The binder covers a broad, largely hydrophobic surface of a putative Schistosoma phosphatidylcholine transfer protein, formed by strands, helices and loops and dotted with polar side chains. Its second helix makes most of the starting contacts, with the third alongside. All structures and binding outcomes here are computed predictions; nothing was measured.

Target sequence: MEIFKLGEVGPPKDDDFHRFKNFVKDETNWKRRHKKKNVEVFTRSTLHTNMKMIKVVAIFPDVSSHVIYDMLHDNNYRSSWDNTMRESTEICRITWNCYIEHFGCRFQYILTFVVRAPFAFANRDFVLLRAWQPYEHEYIIFNRSVFHKKVPPRSEYVRALTFITGYVITALSPVSCQLMYLTQNDPRE

Starting binder: MKRRFTMSEYYRKRYRKNDRRYYYIREFLQLLNFVSYALFLFSAGRYVRDDDDYREYKKVLDEFLKKVFELFEKVRKKYEERKERR

Predicted starting complex, target first:
Amino acid sequence: MEIFKLGEVGPPKDDDFHRFKNFVKDETNWKRRHKKKNVEVFTRSTLHTNMKMIKVVAIFPDVSSHVIYDMLHDNNYRSSWDNTMRESTEICRITWNCYIEHFGCRFQYILTFVVRAPFAFANRDFVLLRAWQPYEHEYIIFNRSVFHKKVPPRSEYVRALTFITGYVITALSPVSCQLMYLTQNDPRE
Amino acid sequence: MKRRFTMSEYYRKRYRKNDRRYYYIREFLQLLNFVSYALFLFSAGRYVRDDDDYREYKKVLDEFLKKVFELFEKVRKKYEERKERR
Repeated sequence: MEIFKLGEVGPPKDDDFHRFKNFVKDETNWKRRHKKKNVEVFTRSTLHTNMKMIKVVAIFPDVSSHVIYDMLHDNNYRSSWDNTMRESTEICRITWNCYIEHFGCRFQYILTFVVRAPFAFANRDFVLLRAWQPYEHEYIIFNRSVFHKKVPPRSEYVRALTFITGYVITALSPVSCQLMYLTQNDPRE
Repeated sequence: MKRRFTMSEYYRKRYRKNDRRYYYIREFLQLLNFVSYALFLFSAGRYVRDDDDYREYKKVLDEFLKKVFELFEKVRKKYEERKERR
């Protein structure tokens, strides 16, 4: 099932956040690939692409949901932990909780340190609709690719696609939380 | 968002002494990012190939996921050791 149609531009509604959360929390049709203590990793196939969808569930028994949310939500802070970020620029704000951004990625860094590939691939960039919603005991953040006339493809990047990438951060207590991460991308060529 | 502070603001005021409190979380978030990028990299050259290529794809993905899971465990163990040393 496709959570959002690829390329649609427009602010998510409350129902879209609930659909994302329900999809991420649904335990059916996932294959567990890893389970150790506080971290589980799952994969799933979908019909709209041959790219795998991946879900990671993590429990932080001594970190509040607020802290995890701030670290993920604050783009100024992202450069302190995201070594793959080459650039990030807000293109336009749609609503108080939704904007479109351009994100450039150092793909070669991943090749060298994670994959150990013997060759180089071009860096990738994305044009993303990013949306978030705080709730009483939970935060939701997600991104998906959109097309924007003011951000045409650039020669230094291959324009990649995000079908969905996002987080559900649930308070388990005032000082503990669960993080669920979902991602499905197409790197394109 | 009702009560929140940005990590950028907090970081500048308090970070020099307390950076280690968030070190493992930053490493964990980086690993999530790596999962997103690295896995689709293995797929790039196999996209739109026949069904046999898809099965080989799955095998490569499984091996790579095992490596990533080992890294998650290393970060988690550092996090738990840091708590206990305190």

The first mutant is Y22F+L39Y+A44G+K83N. Binder Tyr22 rests on target Val67 and Met71, Leu39 meets target Ile54, Ala44 grazes target Pro187, and Lys83 forms a salt bridge with target Asp62. As modeled, the combination appears to leave binding unaffected. Phe22 keeps the same partners, Tyr39 adds target Thr43 and Lys52, and Asn83 trades the salt bridge for a hydrogen bond, so small gains and losses may cancel. The starting design remains the running best.

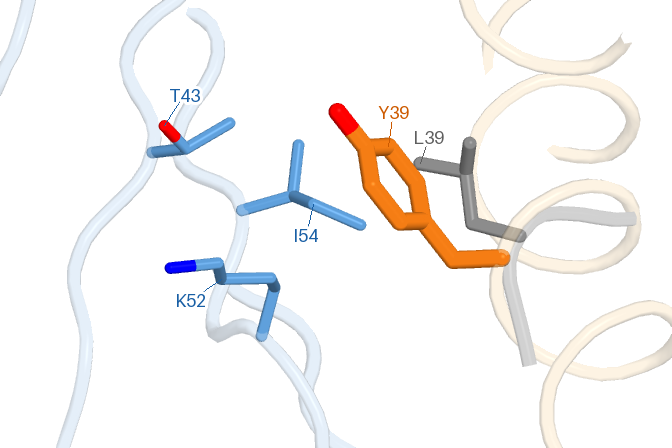
L39Y beside target Thr43, Lys52 and Ile54, with the old side chain gray, the new one orange and target residues blue. Here and below, any dashes link polar atoms that lie close in one sampled model; a bond that most other predictions lack is treated as absent in the text.

F42S+L61W alters binder Phe42, which lies against target Val115, and Leu61, against target Lys52. Carrying both, the binder is predicted to be unchanged in binding. The pose shifts and neither new side chain finds a steady partner, suggesting that the two original contacts are dispensable.

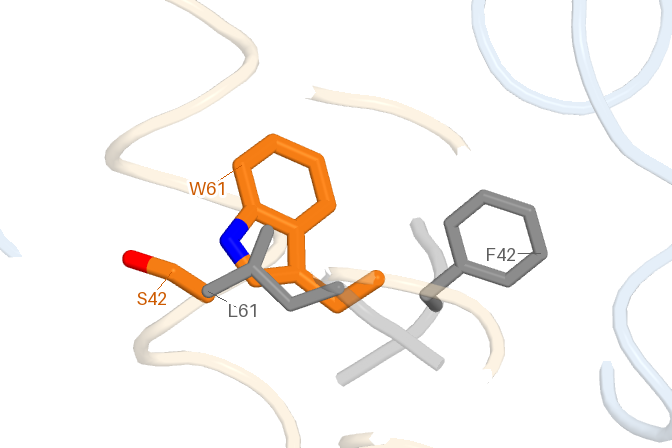
L61W and F42S, with the old binder laid onto the new pose and no target residue near enough to draw.

In I25Y+F34Y, binder Ile25 starts on target Val63 and Met71, and Phe34 on target Thr84, Tyr109 and Val114. In silico, affinity is on par with the running best. Tyr25 hydrogen-bonds to target Asp62 and Tyr34 to target Asn83, but the binder moves and its Gln30 loses a bond to the target backbone, perhaps offsetting the gain.

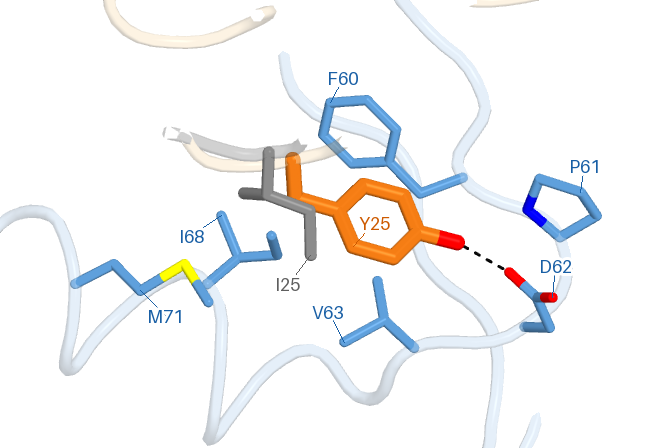
I25Y among target Phe60, Asp62, Val63, Ile68 and Met71.

M1F+S36F changes the binder's first residue, which has no lasting contact, and Ser36, which hydrogen-bonds to target Thr183 and Asn185. Against the running best, the prediction comes out equivalent. Phe36 settles against target Phe126, Thr165 and Asn185, so packing probably compensates for the lost hydrogen bonds.

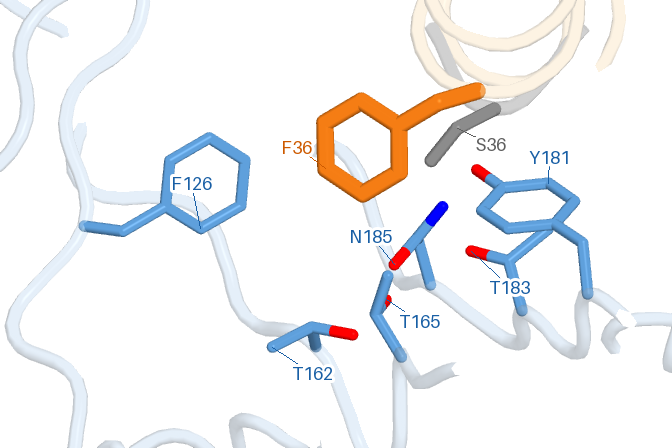
S36F with target Phe126, Thr165, Thr183 and Asn185.

Next is Q30E+Y37I+L41N+F69L. Binder Gln30 touches target Asp82 and Asn83; Tyr37, target Thr84, Cys105, Phe107 and Ile110; Leu41, target Leu111 and Phe121; and Phe69, target Arg33, His34 and Val41. This form of the binder is predicted to grip less tightly. It cannot be placed reliably, so contacts cannot tell us which substitution is responsible.

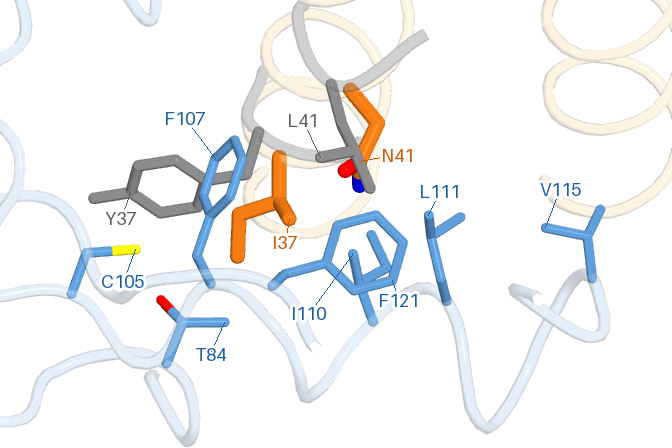
Y37I and L41N with target Thr84, Phe107, Ile110, Leu111 and Phe121.

In F5M+R26K+A44L+F69E, binder Arg26 lies along target Met71, Tyr77 and Trp81, hydrogen-bonding to the tyrosine. Binder Phe5 has no steady partner, while Ala44 and Phe69 sit as before. Once these substitutions are made, the binder is expected to hold more loosely than the running best. Again no trustworthy pose emerges; losing the guanidinium group or the ring at 69 could plausibly contribute.

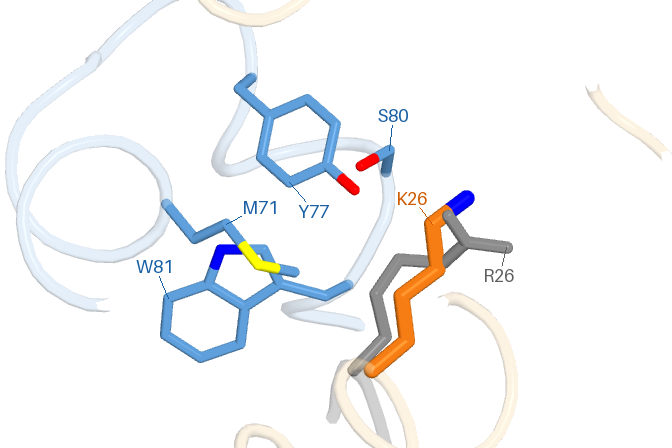
R26K with target Met71, Tyr77, Ser80 and Trp81.

M1S+Y47W replaces two binder residues without regular target contacts. When modeled, the pair seems to make no real difference to binding. Trp47 reaches target Phe121 in a shifted pose, while binder Asp62 loses its salt bridge to target Arg33, possibly an even trade. No substitution has yet been kept.

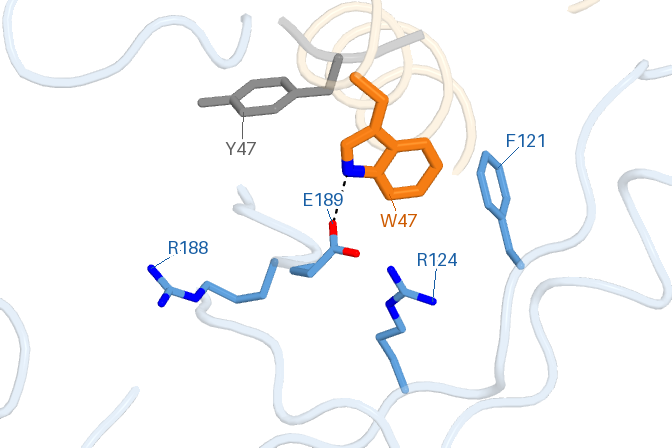
Y47W near target Phe121, Arg124, Arg188 and Glu189, with the old binder laid onto the new pose.

Y37I+R76M changes binder Tyr37, in the patch around target Phe107 and Ile110, and Arg76, which sits near the like charge of target Lys37. With this pair, predicted binding is greatly improved, and the mutant becomes the running best. The pose shifts, Ile37 keeps target Thr84 and Ile110, and Met76 lies on target Val39 and Phe60. Exchanging repulsion for hydrophobic packing is an attractive explanation, though a smaller residue at 37 may also help the helix settle. Neither is tested alone.

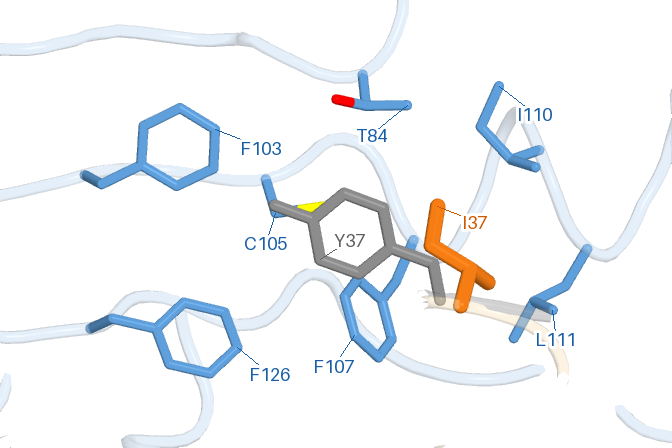
Y37I amid target Thr84, Cys105, Phe107 and Ile110.

On that background comes S8A+Y57D. Binder Ser8 has no stable contact, and Tyr57 leans on target Phe119. Computed affinity declines relative to the running best. Ala8 only brushes target Asn76, and Asp57 loses touch with the target, probably because a short carboxylate cannot replace an aromatic ring against this nonpolar loop.

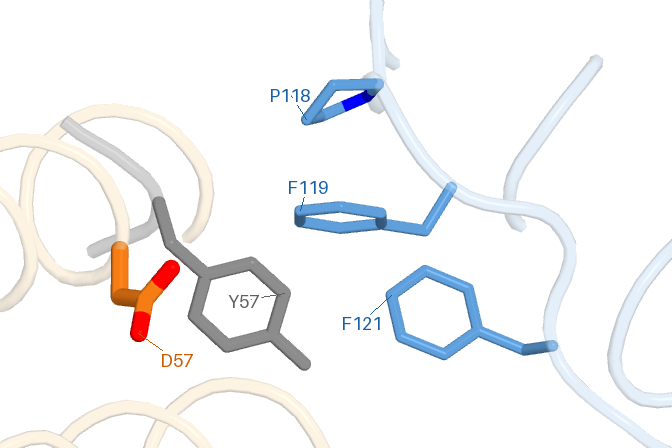
Y57D beside target Pro118, Phe119 and Phe121.

In R26F+L32S, binder Arg26 starts out bonded to target Tyr77 and resting on target Trp81. Binder Leu32 contacts target Val56 and Tyr181, with a backbone hydrogen bond to the latter. Set against the running best, the prediction is far worse. There is no dependable pose to inspect, but serine would supply little of leucine's nonpolar bulk, and phenylalanine cannot reproduce arginine's hydrogen bond.

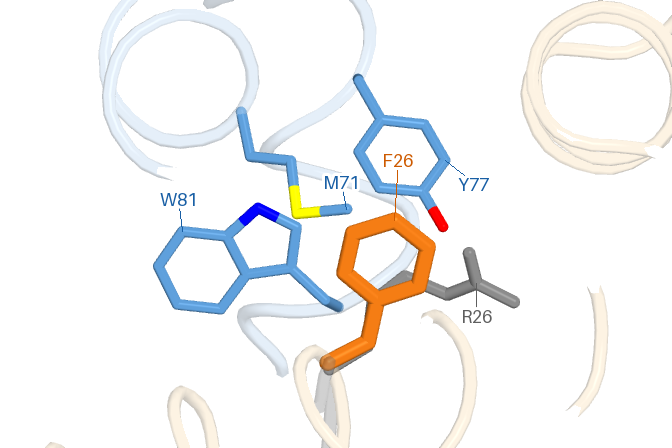
R26F with target Met71, Tyr77 and Trp81.

Then comes I25V+L39Q+F69L+R85P. Binder Ile25 touches target Phe60, Val63, Ile68 and Met71; Leu39, target Lys52, Ile54 and Thr183; and Phe69, target Arg33 and Val41. Binder Arg85 has no steady partner. This version is predicted to grip more tightly and becomes the running best. Gln39 hydrogen-bonds to the target backbone at Lys52 and Asn185, and to the Asn185 side chain. Val25 keeps most of the old partners, Leu69 meets target His34 and Val41, and Pro85 stays free. The well-satisfied amide looks the likeliest contributor, although its effect is not isolated.

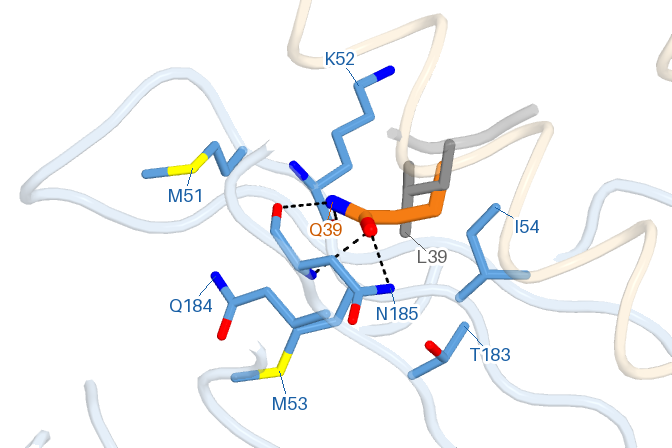
L39Q with target Lys52, Ile54, Thr183, Gln184 and Asn185.

I37V+V60F alters binder Ile37, now on target Phe107 and Ile110, and Val60, on target Ala117, Pro118 and Phe119. Once both are made, the modeled grip is tighter, and this becomes the running best. Val37 retains both partners, while binder Phe60 spans target Val114, Ala117, Pro118 and Phe121. The ring plausibly covers this hydrophobic loop more fully, though trimming position 37 may contribute.

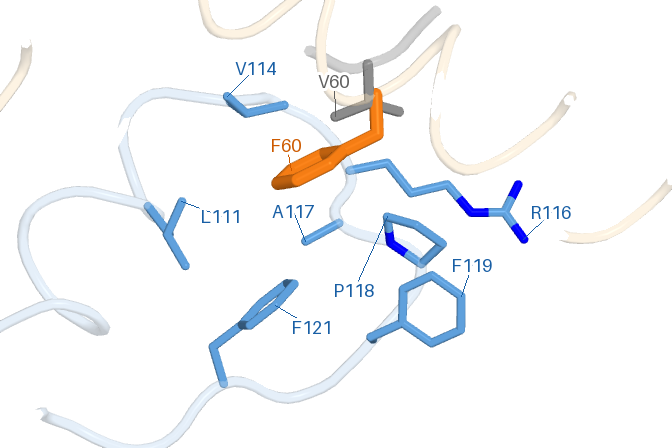
V60F against target Val114, Ala117, Pro118, Phe119 and Phe121.

In R21D+G45I, binder Arg21 initially touches target Val63, and Gly45 makes no consistent contact. Modeling suggests that the pair impairs binding. Asp21 has no steady partner, Ile45 just skims target Asn50, and binder Tyr11 loses hydrogen bonds to target Asp70 and His73. A carboxylate near target Asp62 may also be unwelcome.

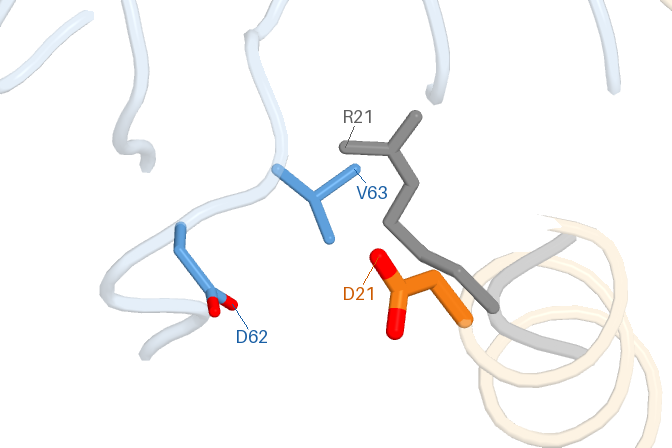
R21D near target Asp62 and Val63.

L41N+K83A changes binder Leu41, seated on target Phe121, and Lys83, now only fleetingly touching target Pro61 and Asp62. Carrying these, the binder is predicted to be severely impaired relative to the running best. Neither new residue holds a contact. Since Lys83 was marginal and L41N also appeared in an earlier weakened mutant, lost hydrophobic packing at 41 is the stronger suspect.

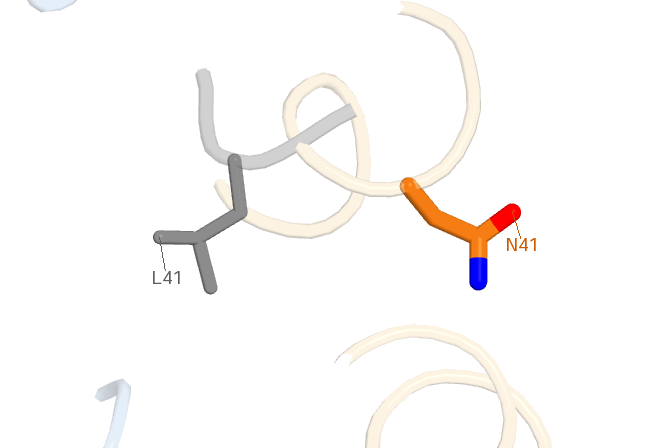
L41N, with the old binder laid onto the new pose and no target residue close enough to show.

With R26V+E56I, the residues replaced are binder Arg26, on target Met71 and Trp81, and Glu56, on target Pro118. In silico, affinity falls below that of the running best. Val26 touches target Tyr77 and Trp81, and Ile56 keeps the proline, but binder Ser8 and Tyr11 lose contacts. The long arginine may help seat the first helix.

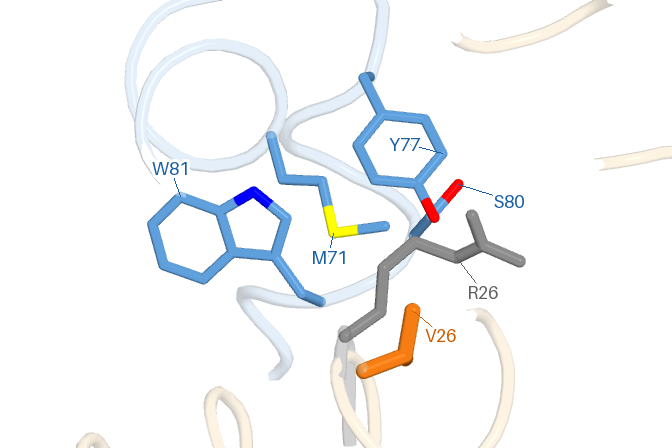
R26V beside target Met71, Tyr77, Ser80 and Trp81.

The best design overall carries I25V+Y37V+L39Q+V60F+F69L+R76M+R85P. It is predicted to bind far better than the start, with a confidently modeled interface.

Final binder: MKRRFTMSEYYRKRYRKNDRRYYYVREFLQLLNFVSVAQFLFSAGRYVRDDDDYREYKKFLDEFLKKVLELFEKVMKKYEERKEPR

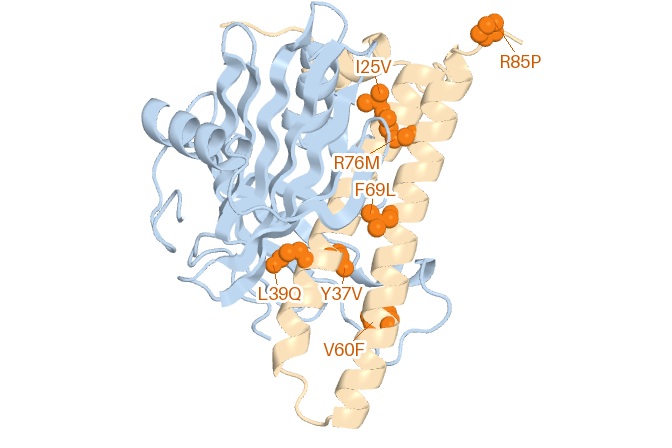
The final complex, with the target pale blue, the binder pale orange and side chains that differ from the start as orange spheres.

For this target, the predictions favor a hydrophobic second helix, with binder Phe28, Leu29, Leu32, Phe40 and Leu41 carrying the packing and compact aliphatic residues sufficing at 25 and 37. Polar side chains suit places where they find partners, as binder Ser36 and Gln39 do around target Asn185. On the third helix, the favored arrangement has aromatics at 57 and 60 against the target loop around Pro118, and a neutral, hydrophobic residue at 76 instead of a positive charge near target Lys37. With the caveat that substitutions always came in groups, the predictions argue against replacing binder Arg26, putting small polar residues at 32 or 41, or introducing aspartate at 21 or 57.